Substitutions in a minibinder against a Rho termination factor N-terminal domain-containing protein

The target was a bacterial Rho termination factor N-terminal domain-containing protein.

Target sequence: MSEEVKEISFDELGLTKPLEKMTAKELRALCMDKLPMISGASGKEKEVLVQEIKEVFGIVEEEQISPYKKQIHEIKRQIRALREKKSATEDRTQRDRIRRQITKLKKRTRRLARAV

Starting binder, the first reference: SNGDEEDDAIAEIIEAIIKIVKAERRRLRRRLRRLIRLLQETGDPKYKRMATRVFMIIKALGKLLPAGFPALLQ

This is the structural model for those sequences.
Amino acid sequence: MSEEVKEISFDELGLTKPLEKMTAKELRALCMDKLPMISGASGKEKEVLVQEIKEVFGIVEEEQISPYKKQIHEIKRQIRALREKKSATEDRTQRDRIRRQITKLKKRTRRLARAV
Amino acid sequence: SNGDEEDDAIAEIIEAIIKIVKAERRRLRRRLRRLIRLLQETGDPKYKRMATRVFMIIKALGKLLPAGFPALLQ
Repeated sequence: MSEEVKEISFDELGLTKPLEKMTAKELRALCMDKLPMISGASGKEKEVLVQEIKEVFGIVEEEQISPYKKQIHEIKRQIRALREKKSATEDRTQRDRIRRQITKLKKRTRRLARAV
Repeated sequence: SNGDEEDDAIAEIIEAIIKIVKAERRRLRRRLRRLIRLLQETGDPKYKRMATRVFMIIKALGKLLPAGFPALLQ
């Protein structure tokens, strides 16, 4: 059995320039020649063709980092620190203040997630 | 305490589901690229049909990721 079929790589497309610099005509020819599973290429705009070609090779997921991802991670770290502080705090007024801070930060992360 | 811990647990579950979907997309992309190779080597149109089906699944799963993650946190 031929169990170890080697994957086609992006480099095997033989591109002389980045996908973003290719014309729609060049991209359609590439799809017809090497990526025929991209159907309807003649009716697709350049930006769609570039995205679909990148999807075949997984380039899009590594480049789709939310611009707010770092901010969300920082806020989640702050929430964890505040929960630890609250668990060590017995004073009711202080615990209520910490609770309100956590609620404000959770609303902030929800707003950042929507901005994507 | 007021449900903040439930919100965090739900967000963690959603993030885990997103990681699973991303892992499945990576697996399907590897299969897709092998099918393209088989099409090149054999010329058999069945590999084009299989690759088309796999690519449609990859795109469908991808549409869940951007819209699903922000919406599920609301």

Every structure and binding outcome here came from prediction, and none from measurement.

1. The first candidate carried E15P/R29L/P70V/L73Q. Binder E15 had formed a salt bridge with target K76, and R29 had bridged to target E61 while lying against V56 and G58. P70 had grazed target A113, and L73 had no stable contact. Predicted affinity was lower. The binder shifted, and of the new residues only L29 touched the target, at V56. Lost charge pairs and a proline within the first helix were both plausible causes.

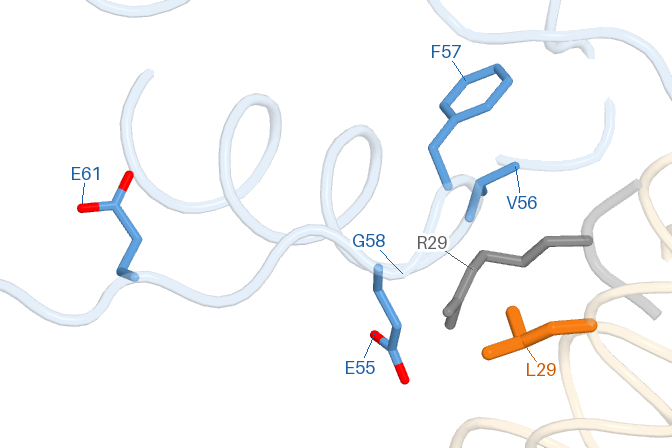
R29L beside target E55, V56 and E61, with the old side chain in gray, the new one in orange and target residues in blue. In every panel, a dashed line is a polar contact in that particular model; a bond that most other predictions lack is treated as absent in the text.

2. I20E/R29Q changed binder I20, which had no lasting target contact, and R29, the partner of target V56, G58 and E61. The pair was predicted to be tolerated, and the reference stayed. Q29 hydrogen-bonded to the backbone of target E55, which may have offset the lost salt bridge, while E20 remained unengaged.

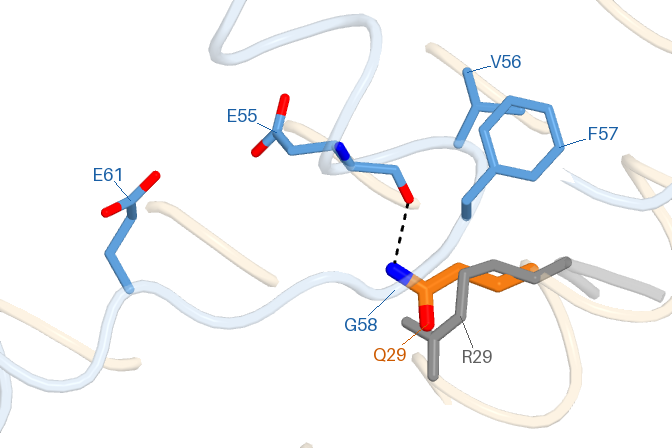
R29Q near target E55, V56 and E61.

3. R29W/I36L replaced the same arginine together with binder I36, which had rested on target I8 and M37. This combination was predicted to be damaging. L36 kept both partners and W29 lay against target E55 and V56, but the binder moved, separating its L32 from target V56 and its F55 from target E52 and E55. The bulky indole may have disturbed the neighboring packing.

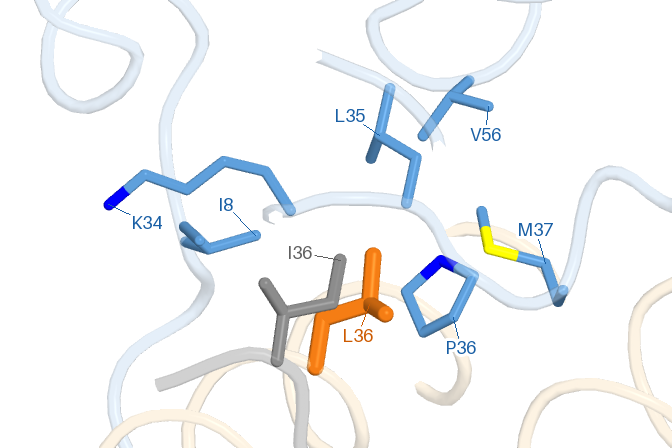
I36L with target I8, M37 and V56.

4. In D7L/D8N/R29A/L32Q, binder D7 had been paired with target R110, D8 with target R83 and K106, and R29 with target E61. L32 had sat against target M37 and V56. Predicted affinity was far lower. In a shifted pose, L7 and N8 found no steady partners, A29 only brushed the target, and Q32 retained M37 alone. Removing salt bridges while making a hydrophobic contact polar probably compounded the loss.

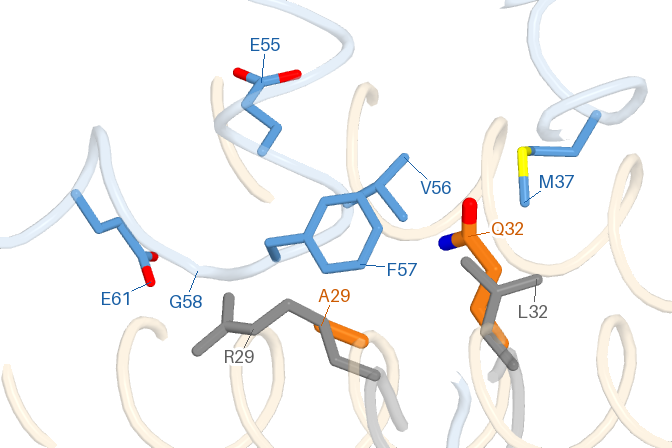
R29A and L32Q beside target M37, V56 and E61.

5. D7S/R30Y/L38N/F55W altered binder D7, paired with target R110, and R30 and L38, which had touched target E7 and V5 respectively. Binder F55 had nestled among target M37, I38, E52, E55 and V56. Predicted affinity was essentially unchanged, and the reference was retained. Y30, N38 and W55 kept their predecessors' partners, suggesting room for a larger aromatic ring at 55. As the binder shifted, S7 met target T109 and D8 gained a salt bridge to target K76, while binder R34 and K59 lost theirs.

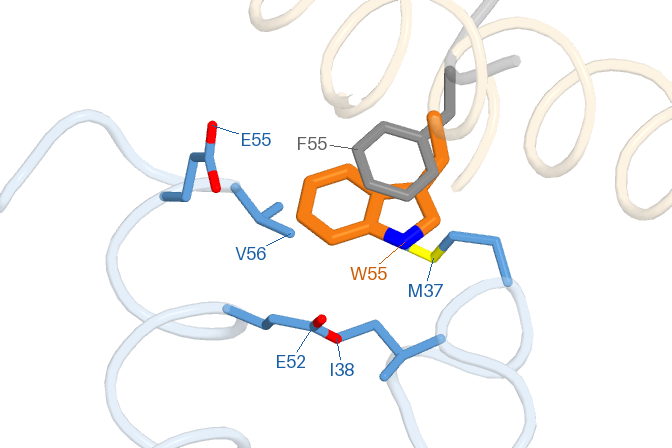
F55W among target M37, I38, E52, E55 and V56.

6. K22P/L32F/K48V/F55W involved binder K22, without a stable partner, and K48, which had lain against target P36. L32 and F55 had shared target M37 and V56. The set was predicted to be severely damaging, and no reliable binding mode emerged. Since W55 had been accommodated before, likelier causes were a proline in mid-helix or crowding between F32 and W55.

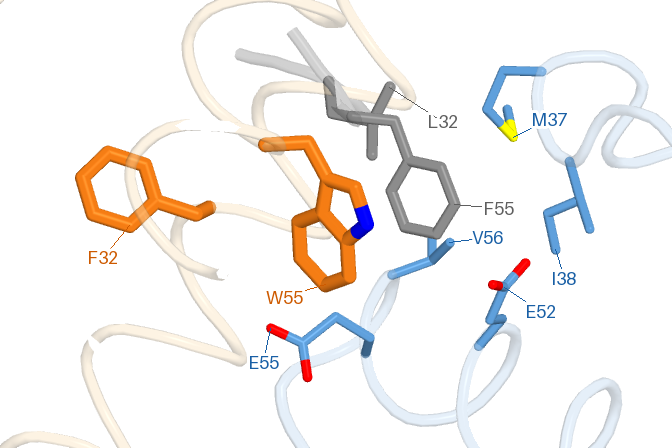
F55W and L32F near target M37 and V56, with the candidate overlaid on the reference pose.

7. D7E/E15I/K63R/P70E changed binder D7 and E15, salt-bridged to target R110 and K76 respectively, along with the unengaged K63 and with P70, which had skimmed target A113. Predicted affinity was higher, and this candidate became the reference. The binder shifted so that I15 and A11 lay against target R111, and D8 paired with target K107 and R111. E70 packed against target Y68 and hydrogen-bonded to it, whereas binder E7 scarcely reached R111 and R63 stayed free. An arginine offers a nonpolar stem as well as a charged tip, and the new arrangement appeared to use both, although no single substitution could be credited.

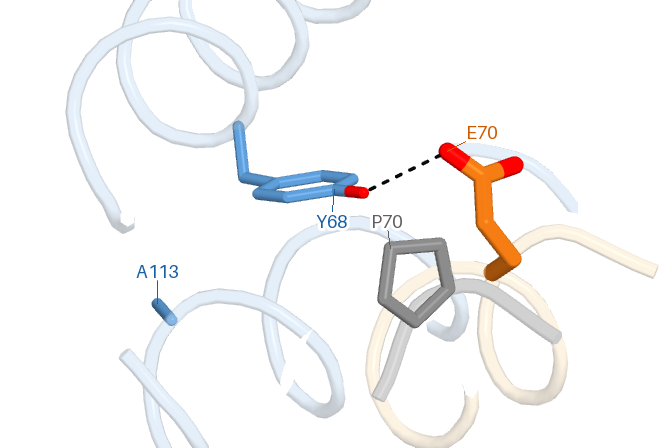
P70E with target Y68 and A113.

8. R29Q/K48L was made on this new reference, where binder R29 had bridged to target E55 and E61, bonded to the E55 backbone and touched G58. K48 had contacted target P36. The pair was predicted to be advantageous and was carried forward as the reference. Q29 hydrogen-bonded to both the backbone and side chain of target E55, and L48 reached M37 as well as P36. Binder I15 gained target R114 and R25 gained target E61 and Q64, though F69 and L72 left target L112. A well-placed amide and wider hydrophobic cover could each have helped.

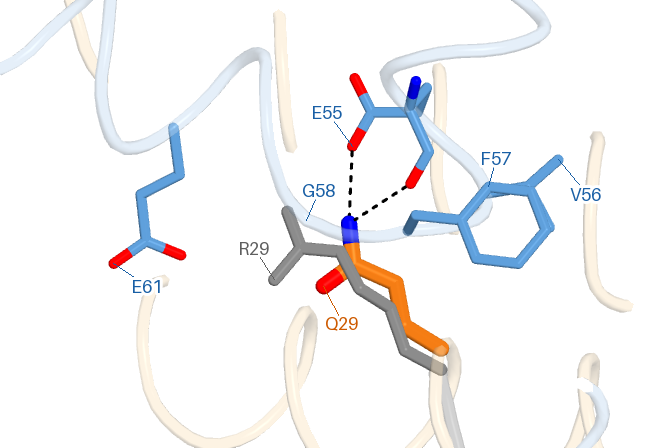
R29Q beside target E55, G58 and E61.

9. I18A/L32V/R34Q/A51I acted on binder I18, which had touched target A115, and R34, which had paired with target E7. L32 and A51 had both met target M37, with L32 also reaching V56. Predicted affinity fell sharply, and the complex could not be modelled with confidence. Shorter side chains at 18 and 32, a lost charge at 34 and added bulk beside target M37 were all possible contributors.

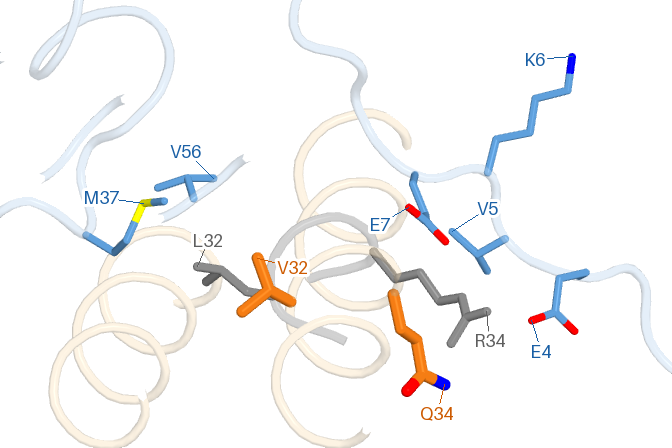
R34Q and L32V near target E7, M37 and V56, with the candidate superimposed on the reference pose.

10. K22R/F69A replaced binder K22, hydrogen-bonded to the backbone of target A115 and V116, and F69, seated among target I65, Y68, A115 and V116. The substitutions were predicted to be damaging. R22 still bonded to A115 and touched V116, but A69 reached only Y68, and binder R25 and R26 lost their hold on target E61. The missing aromatic ring seemed the likelier cause, since alanine could not span the same nonpolar surface.

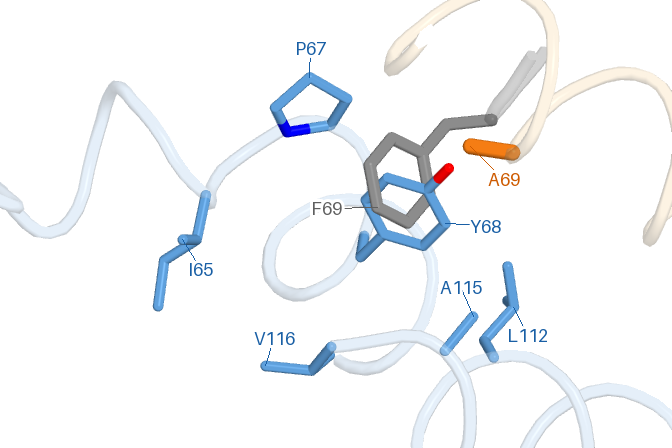
F69A among target I65, Y68, A115 and V116.

11. D8Y/K22Y/Q29N/R34S concerned polar contacts along the first helix: binder D8 with target K107 and R111, K22 with the target's C-terminal backbone, Q29 with target E55, and R34 with target E7. Much lower affinity was predicted. The binder moved, none of the new residues held a contact, and L32 came away from target M37. The simultaneous loss of widely spaced polar anchors probably loosened the helix from the target.

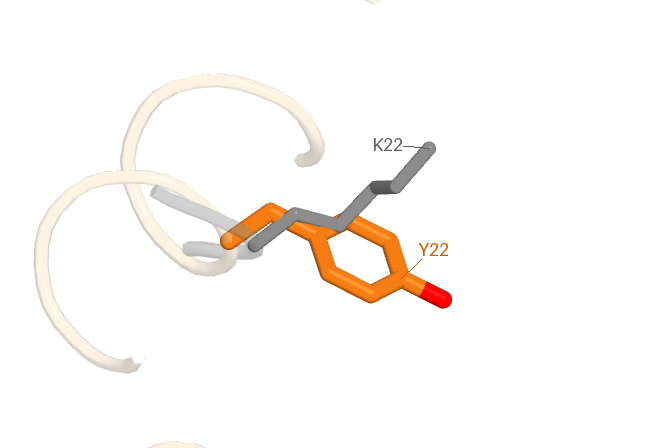
K22Y, with the reference binder overlaid on the candidate's pose and no target residue drawn.

12. T52I/L72A changed binder T52, in marginal contact with target M37, and L72, which had leaned on target R111. The pair was predicted to be strongly damaging. The binder adopted a different pose in which neither new residue engaged the target. The modest original contacts did not readily explain so large an effect.

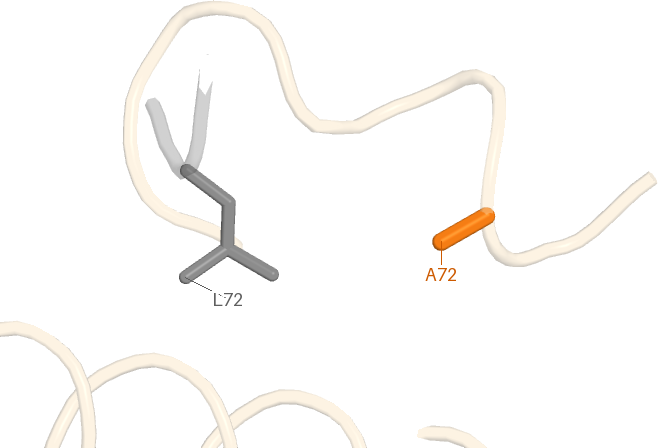
L72A, with the reference binder superimposed on the candidate's pose and no target residue drawn.

13. L48K/E70D restored lysine at binder position 48, where leucine had covered target P36 and M37, and shortened E70, the partner of target Y68. Both together were predicted to be tolerated, leaving the reference in place. K48 touched only P36, while D70 preserved the hydrogen bond and packing with Y68. Either acid apparently suited 70, and the reach of L48 to M37 seemed dispensable, although new contacts from binder F69 and L73 may have compensated.

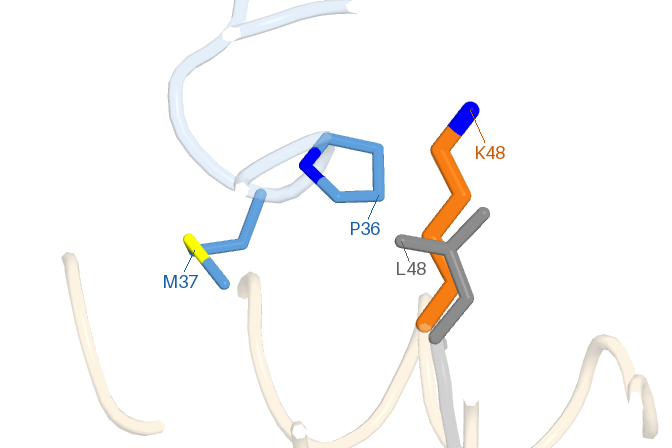
L48K beside target P36 and M37.

14. In I15V/L32E/L38V/E70G, binder I15 had lain on target R111 and R114, L32 on target M37 and V56, L38 on target V5, and E70 on target Y68. Predicted affinity dropped steeply, with no dependable pose. A carboxylate facing the hydrophobic M37 and V56 was a plausible cause, though the smaller side chains elsewhere could also have weakened packing.

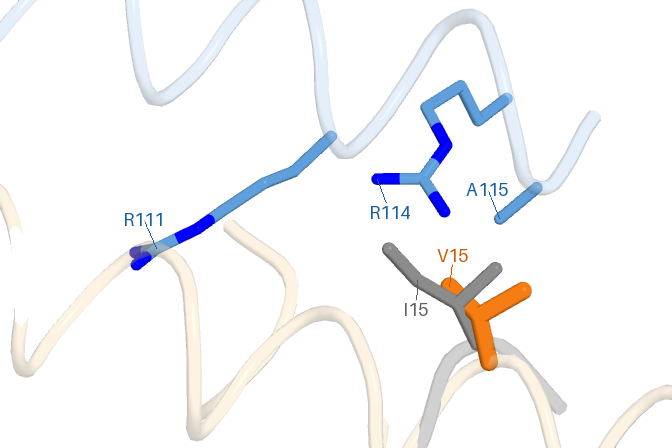
I15V near target R111, R114 and A115, with the candidate placed on the reference pose.

15. D8E/K22E/R33V/L72E altered binder D8 and L72, both touching target R111, and K22, bonded to the target's C-terminal backbone. R33 had paired with target E7, packed against I8 and F57, and hydrogen-bonded to the backbones of I8 and V56. The candidate was predicted to have far lower affinity. It bound in another pose, with none of the new residues engaged. Valine lacked the reach and charge of R33, and E22 could not donate the hydrogen bonds of lysine, so either might have contributed.

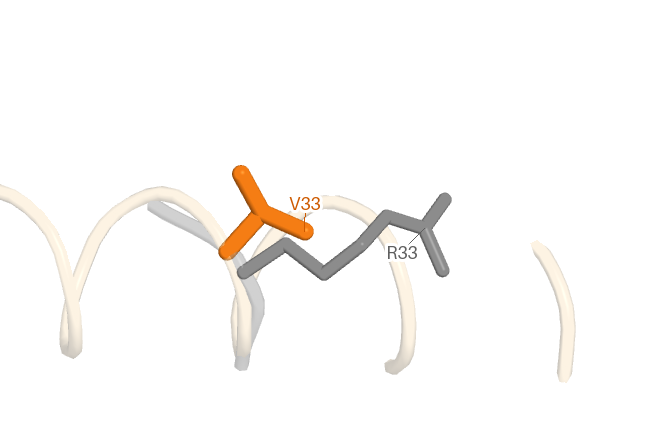
R33V, with the reference binder laid over the candidate's pose and no target residue drawn.

16. E12V/I15L/K19P/R33Y changed binder residues around target R114: E12 had formed a salt bridge with it, I15 had packed against it and R111, and K19 had placed a like charge nearby. R33 had engaged target E7, I8, V56 and F57. The combination was predicted to be highly damaging. V12 and P19 made no steady contact, and L15 lay on target R114 and A115. Y33 kept much of the arginine's packing but not its salt bridge. The lost charge pairs and another helical proline probably outweighed any relief of repulsion at 19.

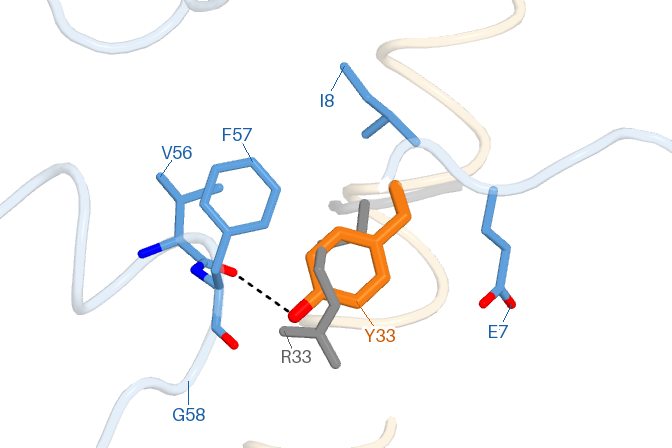
R33Y among target E7, I8, V56 and F57.

The best design overall was candidate 8, which carried D7E/E15I/R29Q/K48L/K63R/P70E. Its predicted affinity was higher than that of the starting binder, and its interface was modelled with confidence.

Final sequence: SNGDEEEDAIAEIIIAIIKIVKAERRRLQRRLRRLIRLLQETGDPKYLRMATRVFMIIKALGRLLPAGFEALLQ

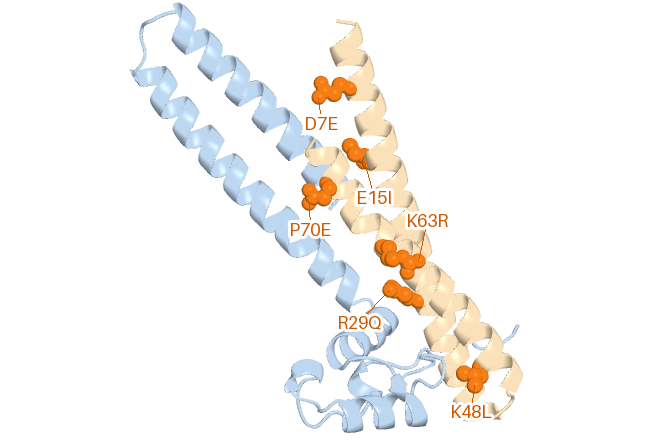
The whole final complex, with the target in pale blue, the binder in pale orange and side chains that differ from the start as orange spheres.

The predictions favored a hydrophobic center flanked by complementary charges, although substitutions were always made in groups and individual roles remained inferences. Binder L32, I36 and an aromatic residue at 55 covered the patch formed by target I8, M37 and V56. Arginines at 33, 34 and 37 suited the acidic target N-terminal region around E7 and E12, while R25, R26 and a hydrogen-bonding glutamine or arginine at 29 faced target E55 and E61. Toward the target's C-terminus, the favored arrangement placed acidic D8 and E12 against target K107, R111 and R114, nonpolar I15 and L72 along the arginine side chains, and K22 at the terminal backbone. Target Y68 was served by the ring of F69 and an acid at 70. The models disfavored candidates that put proline within the first helix, replaced L32 or R33, made 29 hydrophobic, cut F69 or L72 to alanine, or removed several polar anchors at once.